Designing a minibinder against dCTP deaminase

This site on dCTP deaminase posed a problem of mixed chemistry, with hydrophobic and aromatic side chains lying among charged groups and exposed loop backbone. A binder had to cover the greasy parts without burying polar atoms that were left with no partner.

Target sequence: MSTISDWQIAQLAQHQDLILPYNPEQVNPASYDVTLGPKILIEEQEGWREVDISIPGFHMGPGCFVLAHTVEVVKIPPYLECTFQLKSSRGREGYEHALAGYIDPGFEGQVTLELTNLNKYHWLPLQAGIRIGQLRFMKMDQPPARPYNLTGRYNRDLGGSAQQGLTEP

The starting binder was a largely helical chain of 72 residues, rich in arginine and lysine.

Starting sequence: SSRREVARKLRRLGRKFQRKVRKLRRKHGGRGRFSPFSAFFEFDGPASAKVKRLYRRLRRKVKRALREYRAQ

Predicted structure:
């Protein structure tokens, strides 16, 4: 298993829509920086509150726990697996993600994040567009028998046909 | 437990949650849309209720782990 490098990420993003939108300034030698999307979900007593974090001022208190997402949409080919990790600076600031950060071969979509504040006293800002983490892509020895996108396609709300199980862009 | 240990525990809890949601998607035919929140709202009826219960359980375990960490 080997991690693909910066030029391989760039080639896949430009020619196979690995990452949309693609920004070459977000490429690192062995990873791609991803940015925090504009919306979060906070569980409340009577349901879920959506907060628009493109507007400045939102902060997570100690132990706050929110669902978030990346701006970027990924389209993971069946021969790659993908991991998400917070940038090290975010971890040092006290941000943590609870979802595993493993992204299956064949996954298509924005990456869902569960963010929390591990600080005991300090509040942490959330603002759309910050570089929250990075993706690494690893080659698989053999493709899986049941890649994620084929499972999703067979059961997607958009059409329901097995013939329509092919990946949409 | 150290900050690193609690972070590892949270990631394990998240992996368990994701695996359960994937199992539900395969069983109930998730909707698979390009929506920032499709993973939360891609189910309806009993499956949607189950995903929300799994998430609430995840939040309780996360809050407990953080409380134990802060009490050190």
């Amino acid at each position: 298993m080997s991690t693909i490098s910066d030029w391989q990420i760039a080639q896949l993003a430009q020619h196979q829509d690995l990452i949309l939108p693609y920004n070459p300034e977000q490429v690192n030698p062995a990873s791609y920086d991803v940015t925090l999307g504009p919306k979060i979900l906070i569980e409340e007593q009577e349901g879920w509150r959506e907060v628009d974090i493109s507007i400045p001022g939102f902060h997570m208190g100690p132990g706050c726990f929110v669902l978030a997402h990346t701006v970027e949409v990924v389209k993971i080919p069946p021969y790659l697996e993908c991991t998400f990790q917070l940038k090290s600076s975010r971890g040092r600031e006290g941000y943590e993600h609870a979802l595993a950060g493993y992204i299956d071969p064949g996954f298509e979509g924005q990456v869902t994040l569960e963010l929390t504040n591990l600080n005991k006293y300090h509040w942490l800002p959330l603002q759309a567009g910050i570089r929250i983490g990075q993706l690494r892509f690893m080659k698989m020895d053999q493709p899986p028998a049941r890649p994620y996108n084929l499972t999703g396609r067979y059961n997607r709300d958009l059409g329901g046909s097995a013939q329509q199980g092919l990946t949409e862009p | 437990s150290s900050r690193r240990e609690v972070a590892r525990k949270l990631r394990r809890l998240g992996r368990k949650f994701q695996r359960k949601v994937r199992k539900l998607r395969r069983k109930h035919g998730g909707r698979g849309r390009f929506s920032p929140f499709s993973a939360f709202f891609e189910f309806d009826g009993p499956a949607s209720a189950k995903v929300k219960r799994l998430y609430r359980r995840l939040r309780r375990k996360v809050k407990r782990a953080l409380r134990e960490y802060r009490a050190q």

All structures and outcomes here came from computation, and none was measured in the laboratory. Each candidate was made from the current lead, the best design up to that point, and compared with it. Substitutions always refer to the binder.

The first candidate, V6Y+G14I, enlarged two side chains in helix 1. The starting design had no reliable docked position, so neither old residue had contacts that could be assigned. The pair scored below the start. Its placement was also uncertain, leaving no structural explanation and no way to separate the two substitutions.

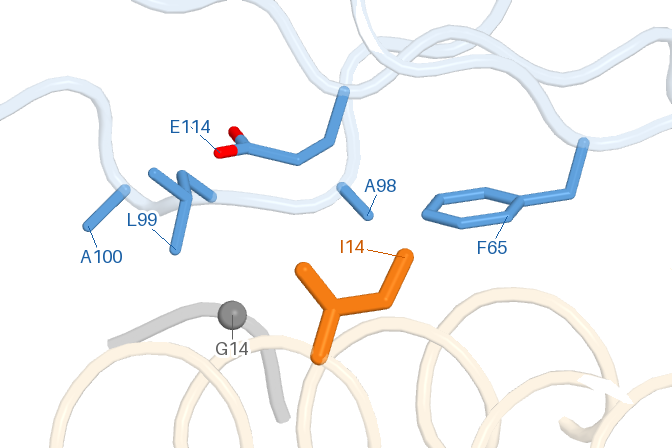
G14I near target F65, A98, L99, A100 and E114, with the old side chain gray, the new one orange and target residues blue, as in all the close-ups. Here and below, any dashes link polar atoms that lie close in one sampled model; some don't hold up in repeat predictions, and the text doesn't count them.

G29S replaced a loop glycine whose contacts were likewise unknown. Predicted affinity was essentially unchanged. Serine restricts the backbone more than glycine and adds a hydroxyl, but the binder still found no definite place on the target.

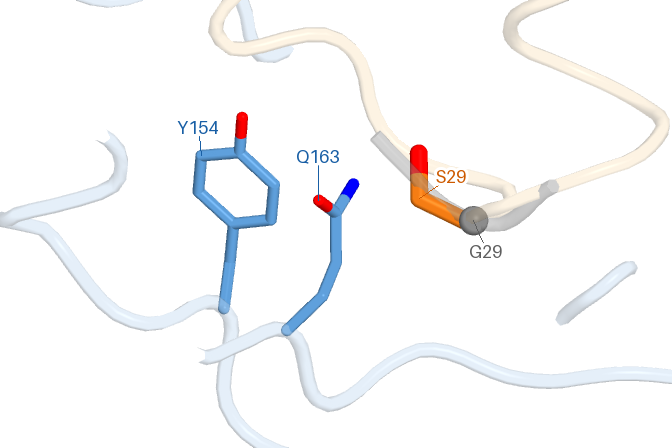
G29S with target Y154 and Q163, the old binder superimposed on the new pose.

R15A removed a long, positive side chain with no established partner from helix 1. This candidate scored about level with the start. Alanine suits a helix well, but the docking remained unresolved.

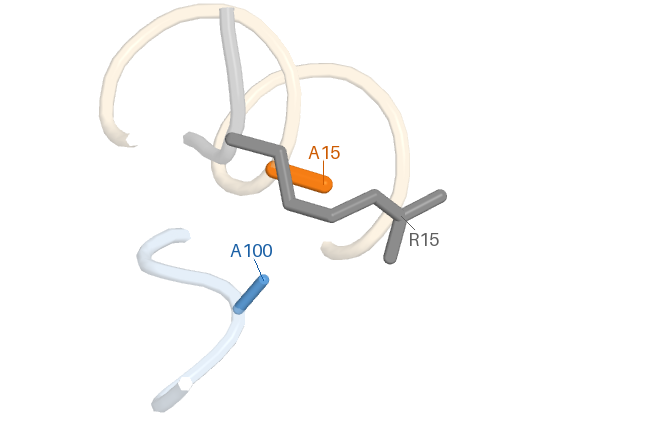
R15A beside target A100.

A7R added a positive charge to the same helix, at an alanine that could not be placed against the target. Again, predicted affinity hardly moved. The model gave no trustworthy evidence of a partner for the arginine.

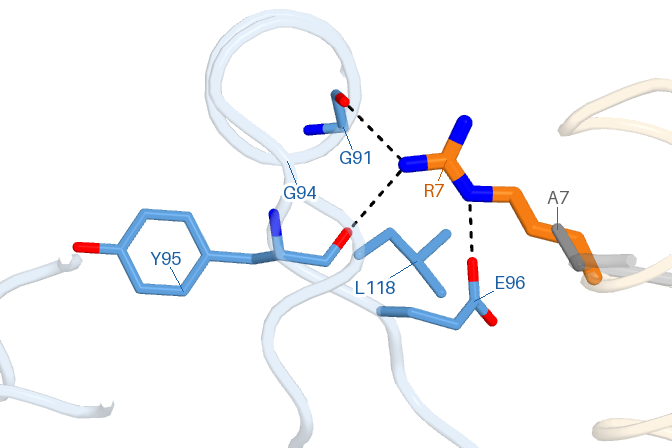
A7R with target G91, G94, Y95, E96 and L118.

R31K+L66R exchanged one basic residue for another in a loop and put a charge in place of a helix 3 leucine. Neither original residue had known contacts. The result scored below the start, which remained the current lead. Losing a hydrophobic side chain may have mattered, but the paired substitutions and still uncertain pose left that unproven.

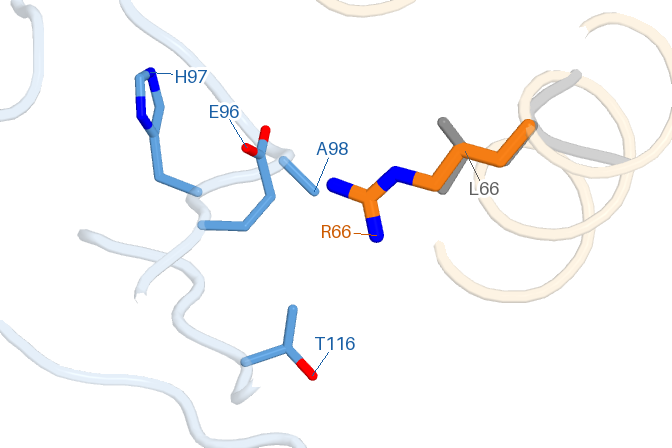
L66R with target E96, H97, A98 and T116, the old binder overlaid on the new pose.

F43G removed an aromatic ring, again without an assignable partner, from the loop after helix 2. Predicted affinity was higher, and this candidate became the current lead. The binder now docked in a defined way, although its G43 made no lasting contact with the target. The benefit was therefore probably indirect: glycine permits backbone angles that phenylalanine disfavors, which may have helped the neighboring helices settle into place.

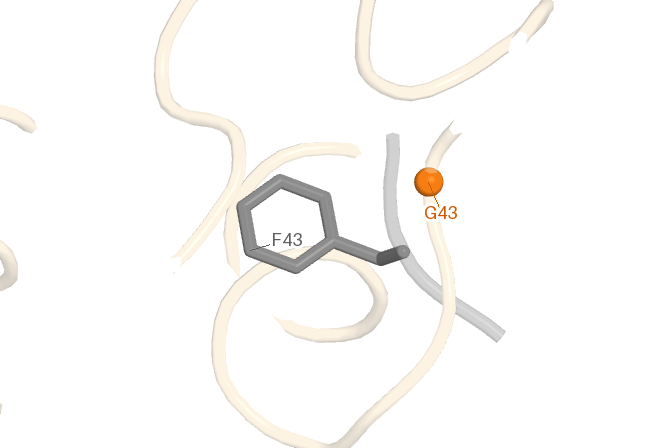
F43G, with no target residue near enough to be drawn.

R15I, made with F43G in place, changed an arginine that rested against target A100. It scored about the same as the current lead and was not kept. Isoleucine touched the same alanine, while binder R3 and Q18 gained hydrogen bonds to the backbone of target G91 and Y102, respectively, without a net benefit. Together with R15A, this suggested that position 15 had little need of its charge.

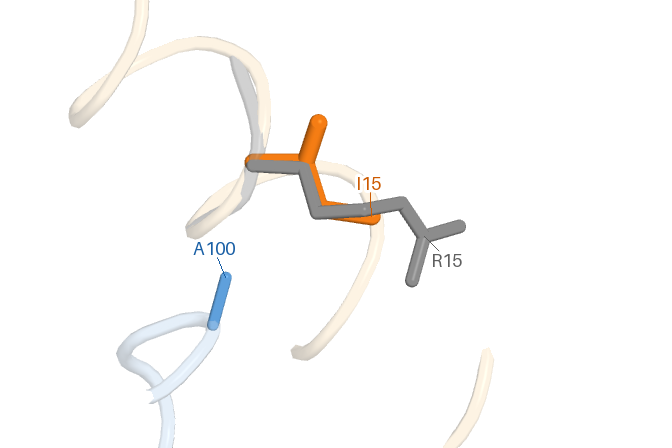
R15I next to target A100.

L10F+R25Q altered two contacts along helix 1. Binder L10 had packed against target A98, and binder R25 had lain against target Y148 and hydrogen-bonded to its backbone. Predicted affinity was lower. The defined docking was lost as well. The ring may have been too bulky for the leucine's place, or glutamine too short to stand in for arginine, but the pair could not distinguish these explanations.

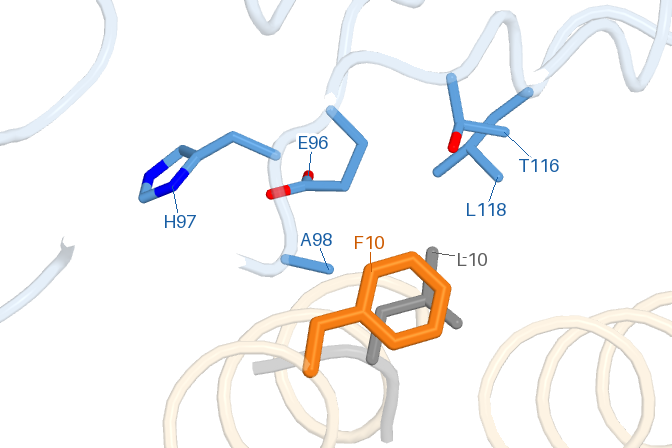
L10F with target E96, H97, A98, T116 and L118.

In A7V+F37H, the replaced alanine had touched target E96, and the helix 2 phenylalanine had lain across target K39, L67, A68, H69 and T112. The candidate scored on a par with the current lead, which was retained. Valine stayed against target E96, while histidine met target Q110 and made a backbone hydrogen bond to target T112. The pose shifted, with binder F41 moving from target E50 onto L67 and A68. That second ring may have compensated by covering part of the vacated patch.

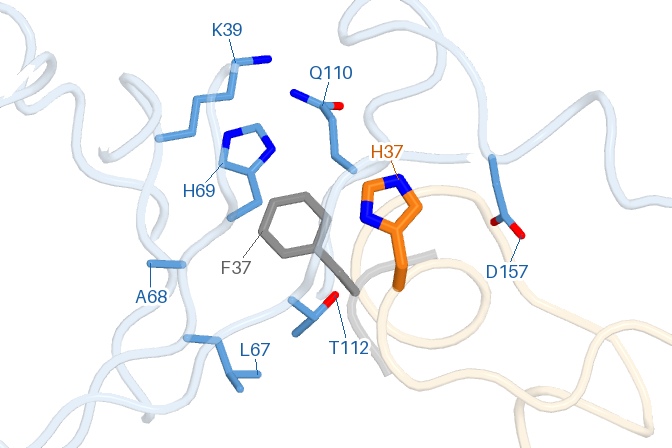
F37H with target K39, L67, A68, H69, Q110, T112 and D157.

R70L changed an arginine near the end of helix 3 that had packed against target P62 and hydrogen-bonded to its backbone. This one scored above the current lead and replaced it. Leucine gave up the hydrogen bond but packed against both P62 and K120 of the target. Binder R59 also gained a salt bridge to target E114, and binder L66 reached target G63. A nonpolar side chain plausibly suited the proline ring and the lysine's hydrocarbon stem, while avoiding a positive charge beside that lysine.

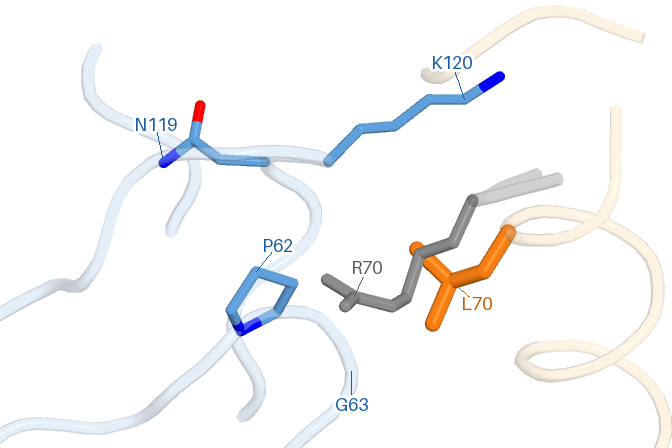
R70L with target P62, G63, N119 and K120.

R25A was tried on the F43G+R70L design, where the arginine had no persistent target contact. Predicted affinity came out lower. Alanine touched target Y148, and binder Q18 bonded to the backbone of target A100, but binder R22 lost target D104, binder P36 lost target L67, and the new salt bridge from binder R59 disappeared. The arginine may have helped position the binder, though its own contacts did not explain the loss.

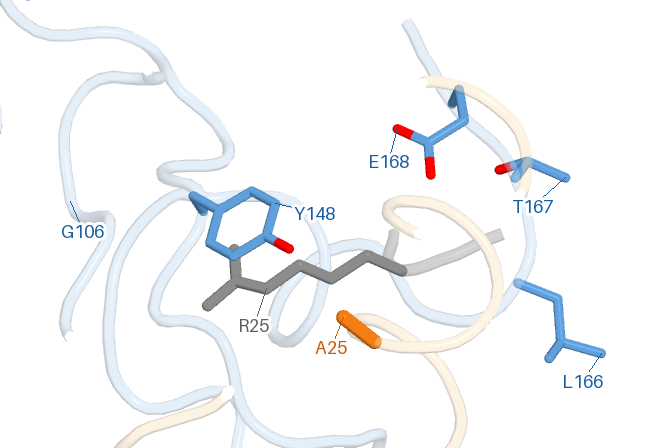
R25A with target G106, Y148, L166, T167 and E168.

R33N+F41S replaced a loop arginine that had no regular partner and a helix 2 phenylalanine that had packed against target K39, L41 and E50. The pair scored far above the current lead, and both substitutions were carried forward. Asparagine only grazed target D157, S161 and Q163, and serine made no steady contact.

The surrounding interface rearranged, however. Binder R25 hydrogen-bonded to target Y148 and binder P36 packed against target L41, although binder R26 came near the like-charged target R146. Binder S35 lost its hydrogen bond to target T112, and binder Y55 lost both its packing on target W48 and its hydrogen bond to target E114. Removing bulk may have let helix 2 seat better, but neither substitution was tested alone.

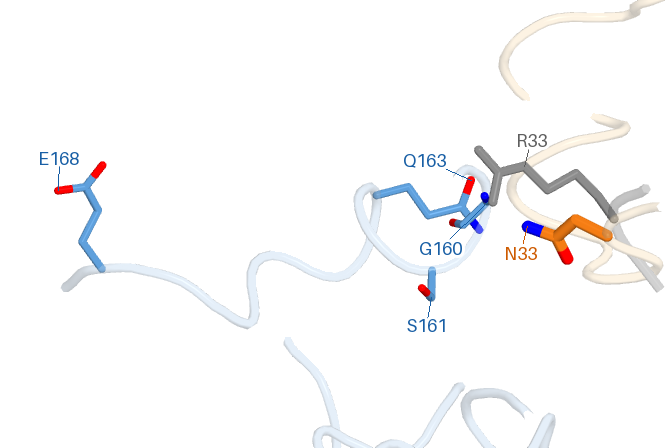
R33N with target G160, S161, Q163 and E168.

Y55V shortened a helix 3 tyrosine that now rested on target L67 and T112. It scored below the current lead. Valine touched target W48 instead, while binder R56 lost that tryptophan and binder P36 lost target L41. A short, branched side chain probably could not fill the tyrosine's place, and valine is also less favorable in a helix.

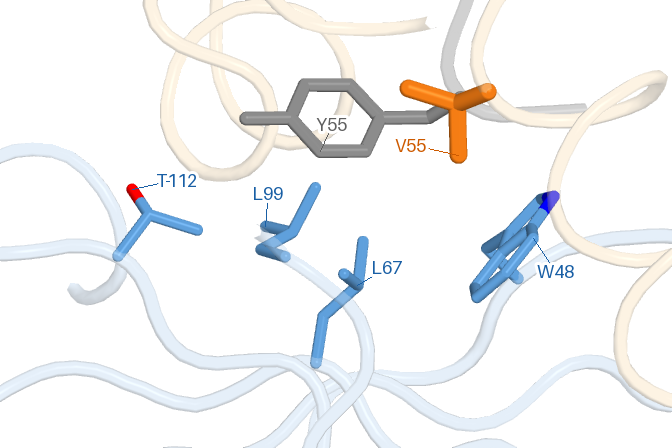
Y55V with target W48, L67, L99 and T112.

Y55F removed only the hydroxyl from the same tyrosine, the one lying against target L67 and T112. Predicted affinity was far lower. Phenylalanine packed against target W48, F65, L67 and E114, but both P36 and F40 of the binder lost target L41. Ring size alone was evidently insufficient. Both replacements at position 55 left target T112 for W48 and disturbed helix 2, suggesting that tyrosine held a particular arrangement. It had no hydrogen bond to the target in the current lead, so the hydroxyl's exact role remained unexplained.

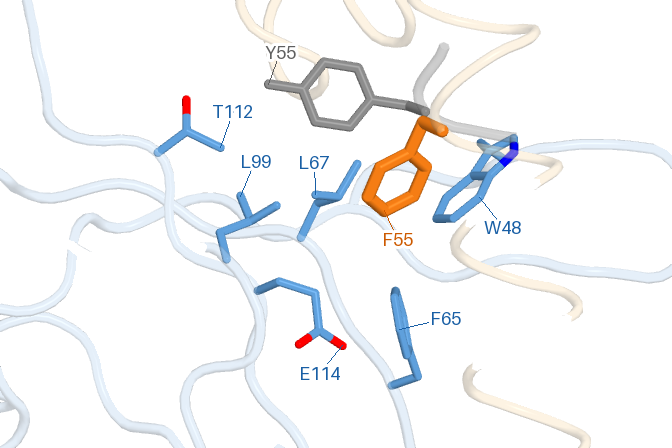
Y55F with target W48, F65, L67, L99, T112 and E114.

K63Y replaced a helix 3 lysine that lay along target F65 and hydrogen-bonded to the backbone of target G63. This candidate scored far below the current lead. Tyrosine found no stable contact, the pose shifted, and binder L58 and Y55 lost target F65 and T112, respectively. Lysine's flexible stem and terminal amine had apparently done two jobs that a rigid ring could not combine here.

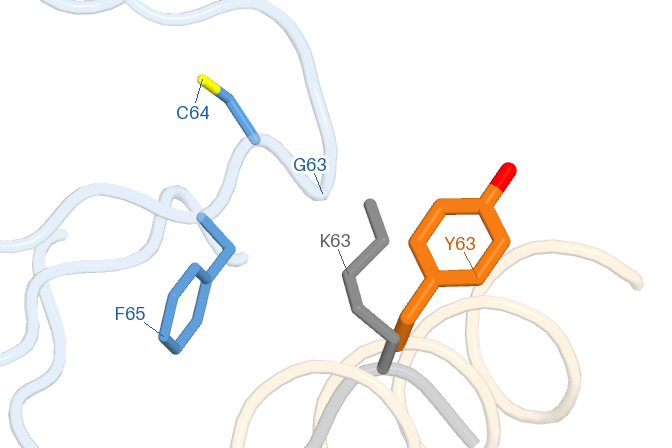
K63Y with target G63, C64 and F65.

N33V+F37Y changed the asparagine that brushed target D157, S161 and Q163, along with the phenylalanine now covering target K39, I40, L41, L67, A68 and H69. Predicted affinity was lower. Valine made no sustained contact, whereas tyrosine kept the ring's partners and added hydrogen bonds to target E50 and the backbone of target K39. The pose shifted, however: binder P36 and F40 lost target L41, and binder Y55 moved from target T112 to W48 and E114. The added bonds may have come at the expense of packing, though either substitution could have caused the decline.

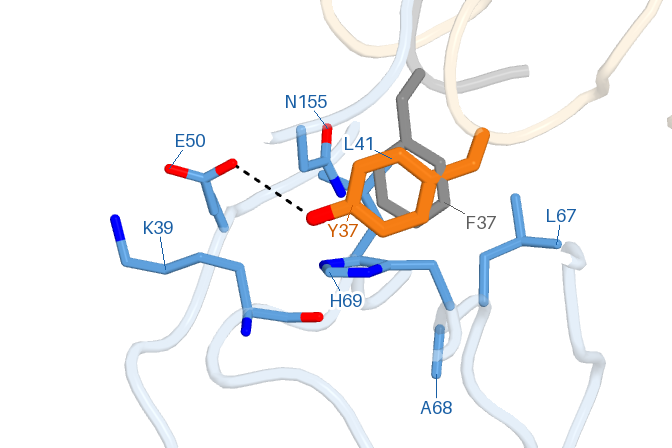
F37Y with target K39, L41, E50, L67, A68, H69 and N155, the old binder superimposed on the new pose.

The best design overall was R33N+F41S+F43G+R70L. It scored far above the start and had a confidently predicted interface.

Final sequence: SSRREVARKLRRLGRKFQRKVRKLRRKHGGRGNFSPFSAFSEGDGPASAKVKRLYRRLRRKVKRALREYLAQ

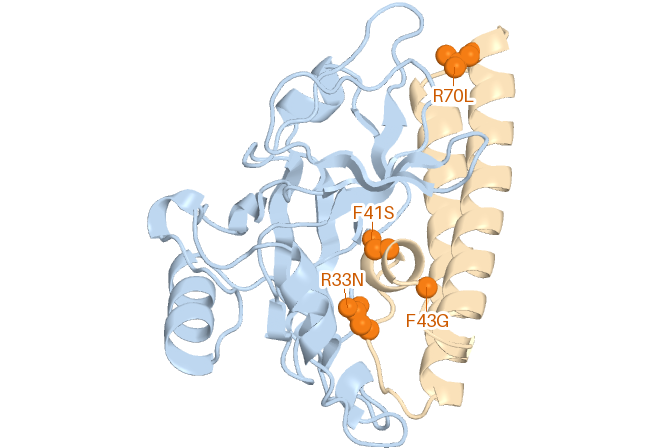
The final complex, with the target pale blue, the binder pale orange and side chains that differ from the start as orange spheres.

The predictions favored an interface built on hydrophobic packing with polar contacts around it. Binder P36, F37 and F40 covered the patch around target L41, L67 and W48, while binder L58, R59, V62 and K63 gathered on target F65. In helix 1, binder L10 and F17 met target A98 and L99. Binder R11, R22 and R59 formed salt bridges with target E96, D104 and E43, respectively, and binder Y69 packed against target L118 and bonded to its backbone. Many of these positions were never varied, so their importance was inferred from the model alone.

Among the tested positions, the clearest predicted preferences were for tyrosine at 55, lysine at 63, leucine at 70, glycine at 43 and arginine at 25. Asparagine at 33 and serine at 41 were favored as a pair, while position 15 appeared tolerant. The predictions argued against shortening residue 25, placing a ring at 63 or removing the hydroxyl at 55, and against accepting extra contacts at the cost of helix 2 packing on target L41.